# Side-chain substitutions in a minibinder against a DUF3718 protein

The starting design was a 63-residue, three-helix minibinder that rested its second and third helices against a DUF3718 domain-containing protein from Colwelliaceae. All structures and binding outcomes described here were computed, not measured.

Target sequence: MKTLKALTLASITSVSLFAAFNSSAGMDPYIESALINVCKSAQSDDLGEMRSTIKGYHLNEKTVAMKVVCNGENIINFAENSGAHTTASHLEKRLGSREIVDLAQSYAVNF

Starting binder: MSEEVKEIIREIYRIFNENPEEGLEEMQKTFREFYERDPDSTEEMMEAYLDMRQKLREREAQQ

The predicted pose of the binder on its target:
């Protein structure tokens, strides 16, 4: 009897699961870049830069605070975890009493 | 012009419901056509695009 069953440690089967996971359509490059730049501007802790970036993309700061997700974290937490307390505090104030974002509507990027 | 944009998005949602990949492609194309001409519609169109994209991803995750 051959011992082929153990020699498939090429783990190519993981690739099959990996491929199915990666079959979704990619995000439009412009939209992806806009959201990444918004995330990075919040991370910079430069309030003027962040506000200018959001306005330049024709977005609303409350919408950004509610819906933008950076690397798996909402943008407020992303900024705070990056040490960007000025921009995070500003976005918290824009959000007010904090309205819960429906996950189906989140603007998520990973970079 | 908000009314016109909303009608366009509703029509693309109808396409999406019949063929999600086609609807998403049409939404992306529409966003690119309107962004430079009607920047006030950017947020509505971006939201529609990302909503359709998320729904397609959820369907694919179900297998």
């Amino acid at each position: 009897m051959k011992t082929l069953k153990a020699l498939t440690l090429a783990s190519i089967t993981s690739v099959s699961l990996f491929a199915a996971f990666n079959s979704s359509a990619g995000m439009d490059p412009y939209i992806e870049s806009a959201l990444i730049n918004v995330c990075k501007s919040a991370q910079s802790d430069d309030l003027g830069e962040m506000r200018s970036t959001i306005k330049g993309y024709h977005l609303n700061e409350k919408t950004v605070a509610m819906k933008v997700v950076c690397n798996g974290e909402n943008i407020i937490n992303f900024a705070e975890n990056s040490g960007a307390h000025t921009t995070a505090s500003h976005l918290e104030k824009r959000l007010g009493s904090r309205e819960i974002v429906d996950l189906a509507q989140s603007y998520a990027v990973n970079f | 012009m908000s009314e016109e944009v909303k009608e366009i998005i509703r029509e693309i949602y109808r396409i999406f419901n019949e063929n999600p990949e086609e609807g998403l492609e049409e939404m992306q194309k529409t966003f690119r056509e309107f962004y430079e001409r009607d920047p006030d519609s950017t947020e509505e169109m971006m939201e529609a695009y990302l909503d359709m994209r998320q729904k397609l991803r959820e369907r694919e995750a179900q297998q």

From helix 2, binder F31 and Y35 lay against target Y30, while Q28 and R32 made polar contacts with target D28. From helix 3, binder M46, Y49 and L50 gathered around target I31, and E43 hydrogen-bonded to target T63 and the backbone of target N60. This design was the first lead, and each new design was built on and compared with the current lead. Below, residues belong to the binder unless labelled as the target's.

## E36→R/E47→W/R53→F

E36 had no stable target contact. In helix 3, E47 formed a salt bridge with target K67 and touched target Y107, and R53 lay against target M27. The design far outperformed the start in silico and became the current lead.

W47 packed against target T63, K67 and Y107, F53 covered target G26 and M27, and R36 stayed free. L50 also reached target L35, and Q54 bonded to the backbone of target S106. The rings probably buried more nonpolar surface than the charged side chains had, though no substitution was tested alone.

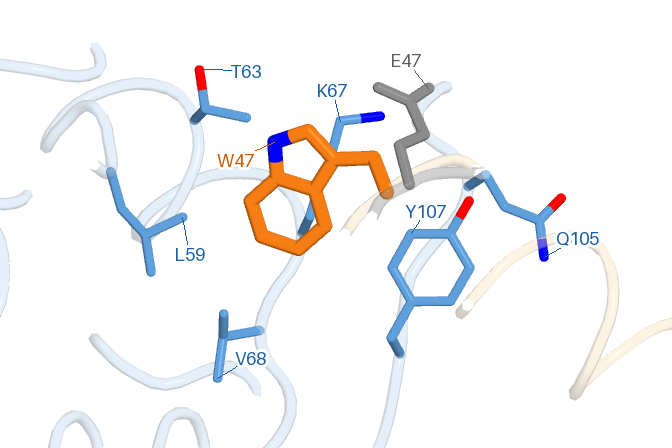
E47→W near target T63, K67 and Y107, with the old side chain gray, the new one orange and target residues blue. Dashes in these pictures mark polar contacts in a single prediction; some don't hold up in repeat predictions, and the text doesn't count them.

## F31→L/T42→S/F53→M

F31 touched target Y30 and I31, T42 met target H58, and F53 covered target G26 and M27. Computed binding fell steeply.

The binder shifted, with L31 keeping only target I31, M53 keeping only target G26, and S42 just grazing target H58. Reduced nonpolar coverage was a plausible cause.

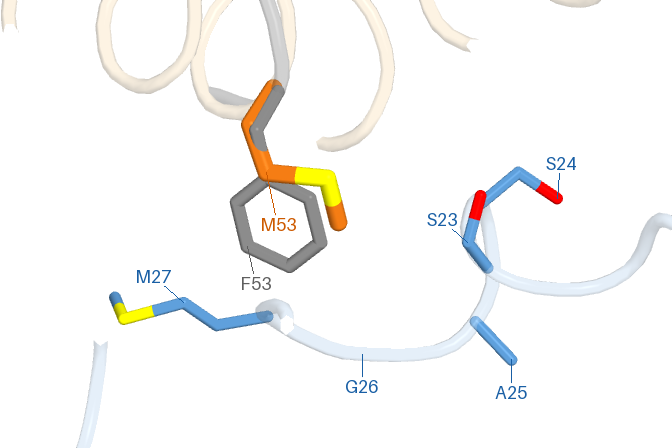
F53→M near target G26 and M27, with the old binder overlaid on the new pose.

## R32→E/R57→A

R32 was salt-bridged to target D28, while R57, in helix 3, only brushed target S24. This design was a much poorer predicted binder.

No reliable complex emerged, so new contacts could not be read. A glutamate beside target D28 may have been repelled.

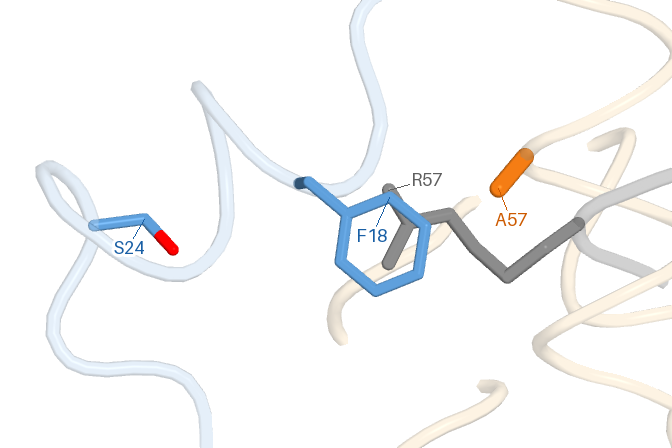
R57→A near target F18 and S24.

## P39→V/E43→R

P39, in the loop before helix 3, touched target H58. E43 lay against target L59 and N60, hydrogen-bonding to the latter's backbone and to target T63. The pair was predicted to be strongly deleterious.

V39 still met target H58, but R43 touched only that histidine. Arginine cannot accept hydrogen bonds as a carboxylate does, which may explain the loss.

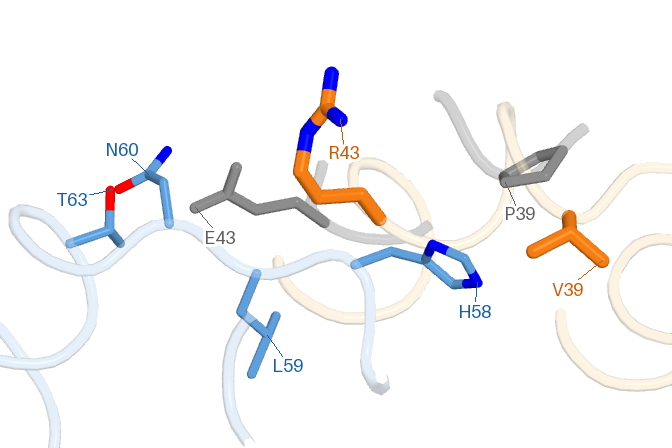
E43→R and P39→V near target H58, L59, N60 and T63.

## P39→E/Y49→D/F53→L

P39 met target H58, and F53 met target G26 and M27. Y49 packed against target D28 and I31 and bonded to that aspartate's backbone. The design ranked far worse.

L53 kept both partners, whereas E39 scarcely reached target H58. D49 lost the hydrogen bond and put negative charge beside target D28, a likely source of repulsion.

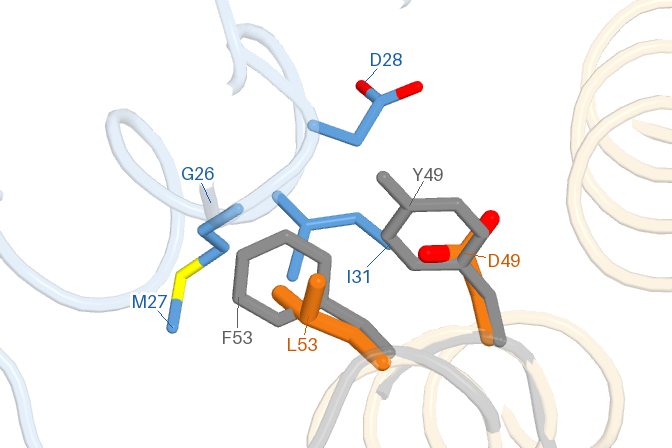
Y49→D and F53→L near target G26, M27, D28 and I31, with the old binder overlaid on the new pose.

## W47→H/F53→V

W47 spanned target T63, K67 and Y107, and F53 covered target G26 and M27. In silico, the design underperformed badly.

Its placement was too uncertain to assign contacts. Shrinking both side chains presumably left too little surface to bury.

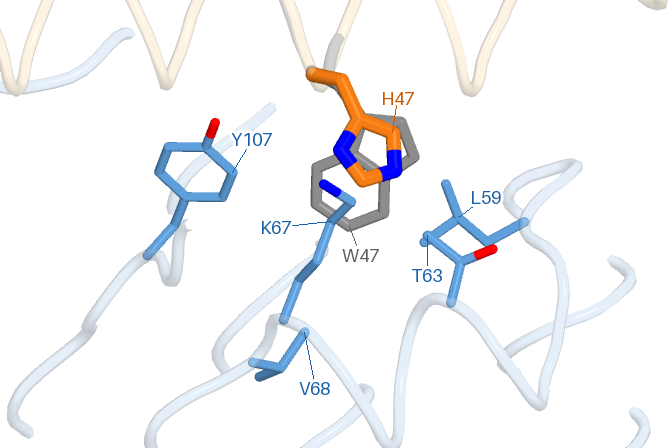
W47→H near target T63, K67 and Y107, with the variant overlaid on the earlier pose.

## F31→Y/R32→H/F53→K

F31 lay on target Y30 and I31, R32 paired with target D28, and F53 rested on target G26 and M27. Computed binding went sharply down.

In a shifted pose, Y31 traded target I31 for target M27, and Q28 and H32 no longer engaged target D28. K53 formed a salt bridge there instead, which apparently could not replace the lost packing.

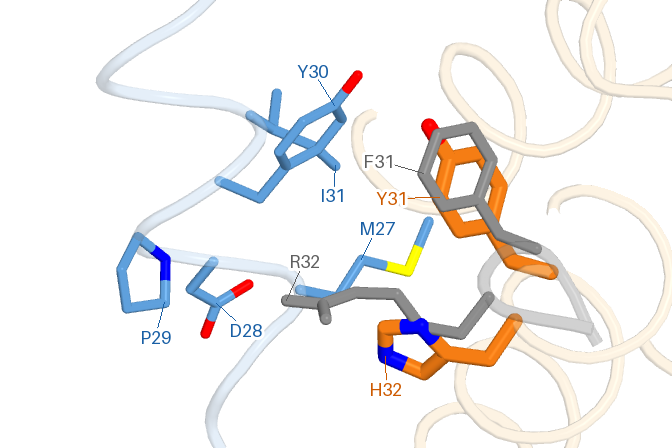
F31→Y and R32→H near target M27, D28, Y30 and I31.

## F31→L/R32→K

F31 contacted target Y30 and I31, next to the salt bridge from R32 to target D28. The design ranked worse, though less severely than the preceding one.

L31 again missed target Y30, and K32 found no lasting partner despite keeping the positive charge. Either loss could have contributed.

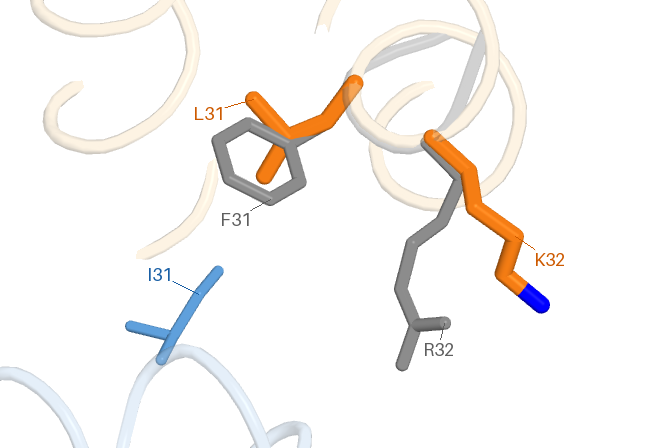
F31→L and R32→K with target I31, the old binder overlaid on the new pose.

## Q28→R/E60→N

Q28 hydrogen-bonded to target D28, and E60, late in helix 3, to target S24. Together the substitutions were predicted to be neutral, and the current lead was retained.

The pose moved, R28 made a salt bridge with target D28, and N60 left the target. The changes may have cancelled, or both may have mattered little.

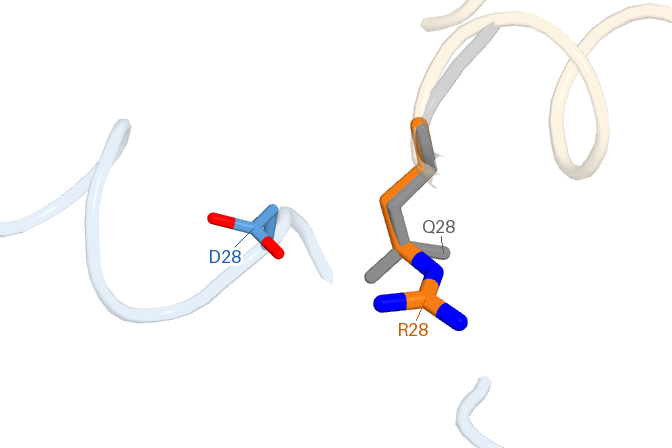
Q28→R beside target D28, with the old binder overlaid on the new pose.

## Q28→R/L50→R

Q28 bonded to target D28, while L50 nestled among target M27, I31, L35 and Y107. The result was a far poorer predicted binder.

The prediction gave no dependable pose. Since R28 had been tolerated in the previous design, the likelier cause was R50, a charge in a hydrophobic hollow.

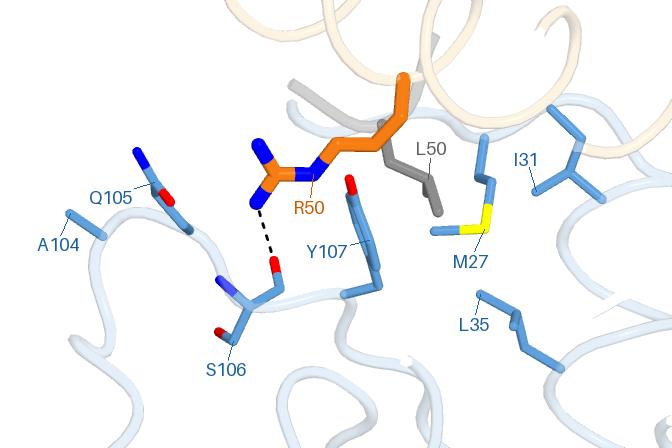
L50→R near target M27, I31, L35 and Y107.

## E26→D/E60→Q

E26, in helix 2, had no regular partner on the target, and E60 bonded to target S24. This design outperformed the current lead in silico and replaced it.

Neither D26 nor Q60 held a target contact, so the contacts did not explain the gain. The bond to target S24 appeared dispensable.

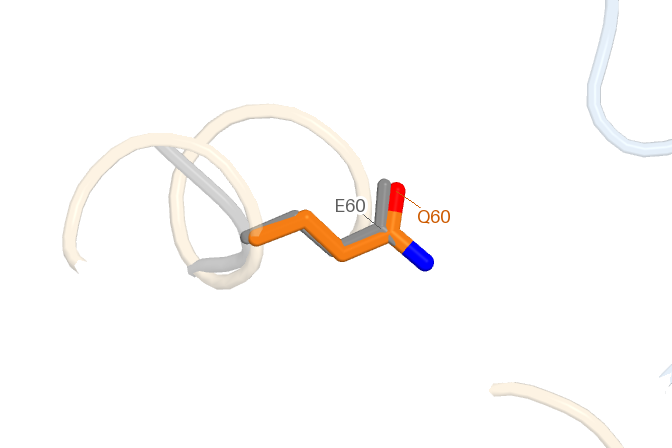
E60→Q, with the old binder overlaid on the new pose and no target residue near enough to draw.

## R32→L/Y35→L

R32 paired with target D28, and Y35 leaned on target Y30. Computed binding went up, and both leucines were carried into the new lead.

L32 skimmed target D28 and Y30, while binder L35 kept the contact with target Y30. As the pose shifted, D40 bonded to target H58 and W47 reached target V68, though E43 lost target T63. The smaller side chains may have allowed better seating, and the salt bridge was evidently not essential.

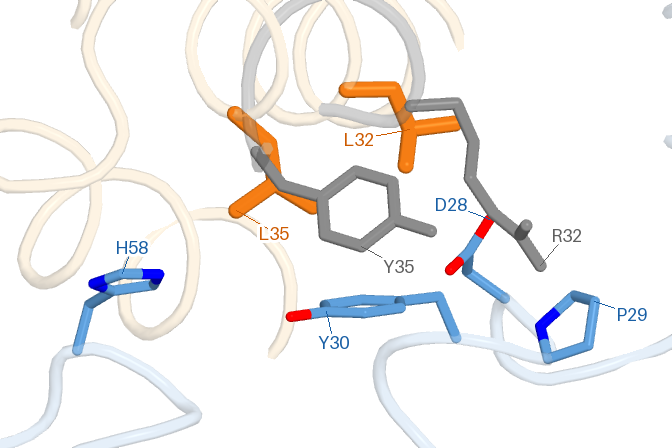
R32→L and Y35→L near target D28, Y30 and H58.

## F31→M/P39→L/D51→M

F31 touched target Y30 and I31, P39 target H58, and D51, in helix 3, target Y107. The combination was predicted to be highly deleterious.

No trustworthy arrangement was found. Losing the ring or the loop-stiffening proline could have mattered, but the three effects could not be separated.

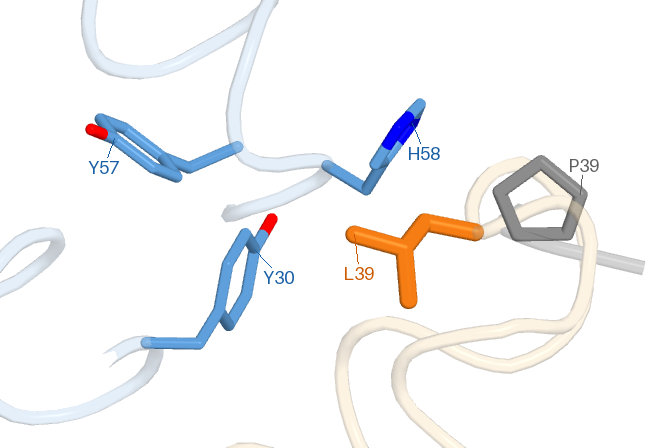
P39→L near target Y30, Y57 and H58, with the variant overlaid on the earlier pose.

## W47→F/Q54→R

W47 now reached target T63, K67, V68 and Y107, and Q54 also lay on target Y107. The design ranked much worse.

F47 lost target K67 and V68, while R54 turned to the backbone of target A104. A single ring was probably too small for this patch, although R54 may have shared the blame.

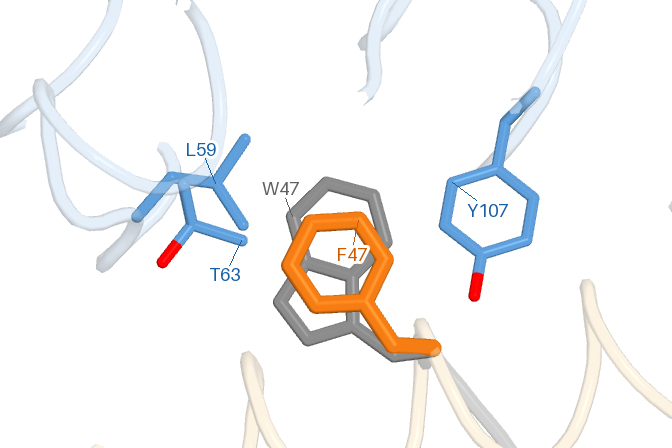
W47→F near target L59, T63 and Y107, with the old binder overlaid on the new pose.

## L50→T/R57→M

L50 sat among target M27, I31, L35 and Y107, whereas R57 had no persistent contact. Computed binding dropped heavily.

The binder moved and M57 reached target G26, but T50 lost target I31 and L35. The short, polar threonine likely underfilled the hollow.

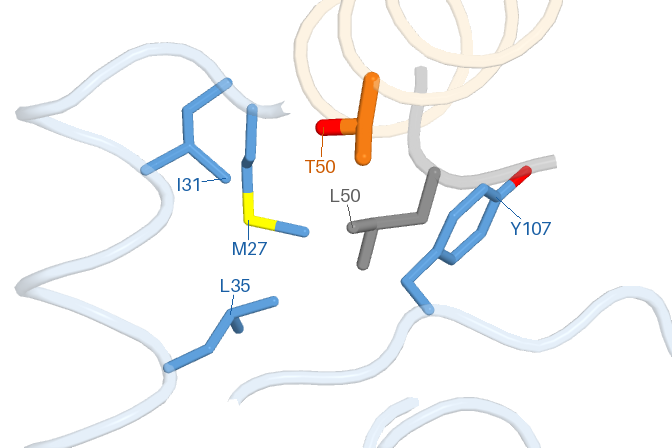
L50→T near target M27, I31, L35 and Y107.

## F31→W/E43→Q/F53→M

F31 met target Y30 and I31, E43 bonded to the backbone of target N60, and F53 covered target G26 and M27. This design greatly underperformed in silico.

With no credible pose, the cause stayed open. Crowding by tryptophan, a weaker hydrogen bond from glutamine and loss of the F53 ring were all possible.

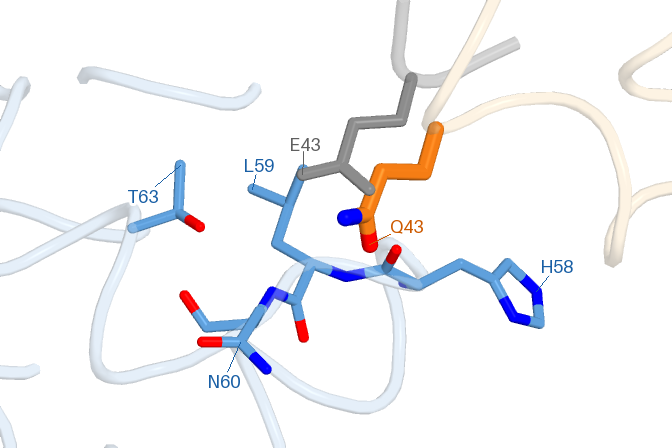
E43→Q near target H58, L59, N60 and T63.

## I15→L/L50→F/F53→Y

I15, in helix 1, lay clear of the target. L50 filled the hollow beside target I31, and F53 covered target G26 and M27. The design was a much poorer predicted binder.

Yet F50 and Y53 kept all the same partners, and L15 stayed uninvolved. The contacts offered no explanation, though the larger side chains might have strained the fit.

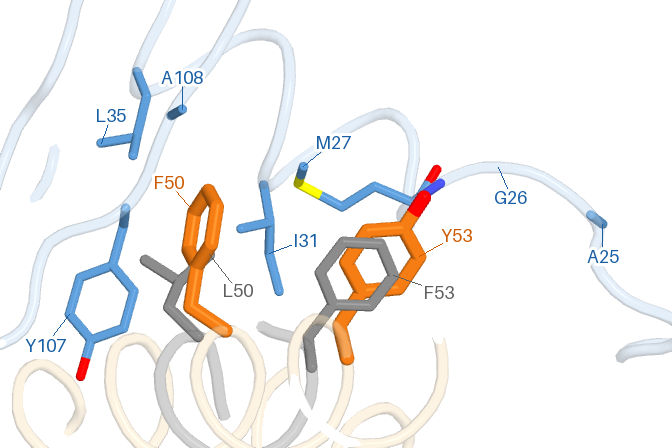
L50→F and F53→Y near target G26, M27, I31, L35 and Y107.

## E4→I/E25→D

E4, in helix 1, made no steady contact, and E25, in helix 2, grazed target A19. The design ranked far worse.

It could not be placed with confidence, and such peripheral contacts did not explain why. The binder's own helices may have been affected.

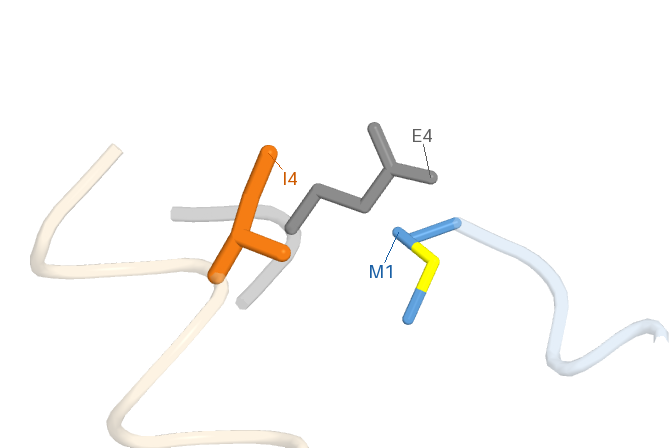
E4→I with target M1, the variant overlaid on the earlier pose.

## The final design and what the predictions favored

The best design carried E26→D/R32→L/Y35→L/E36→R/E47→W/R53→F/E60→Q. It ranked far better than the start and had a confidently predicted interface.

Final binder: MSEEVKEIIREIYRIFNENPEEGLEDMQKTFLEFLRRDPDSTEEMMWAYLDMFQKLRERQAQQ

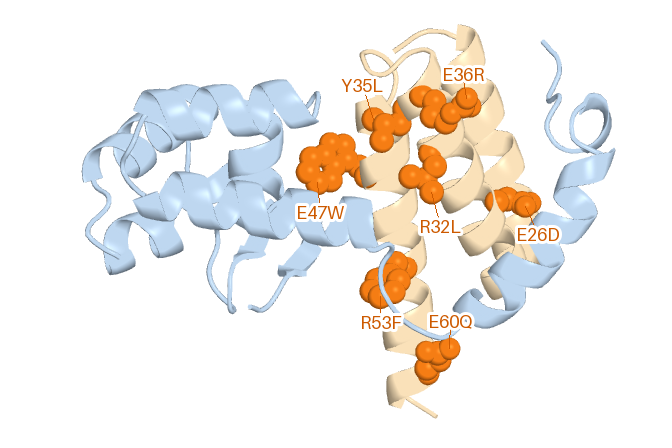
The final complex, with the target pale blue, the binder pale orange and side chains that differ from the start as orange spheres.

Because substitutions came in groups, preferences at single positions remained inferences. The predictions favored a hydrophobic center: F31 against target Y30 and I31, M46 against target I31 and L59, and a medium-sized aliphatic L50 in the hollow. Aromatics flanked it, with the broad W47 across target T63, K67, V68 and Y107, and F53 over target G26 and M27. Leucines suited positions 32 and 35.

Polar anchoring came from Y49 and E43, bonded to the backbones of target D28 and N60, supported by Q28 at target D28 and D40 at target H58. Salt bridges to target D28 and K67 appeared expendable. The predictions argued against placing acidic residues beside target D28, reversing the charge at 43, putting polar or bulky residues at 50, and replacing P39 or the rings at 31, 47 and 53.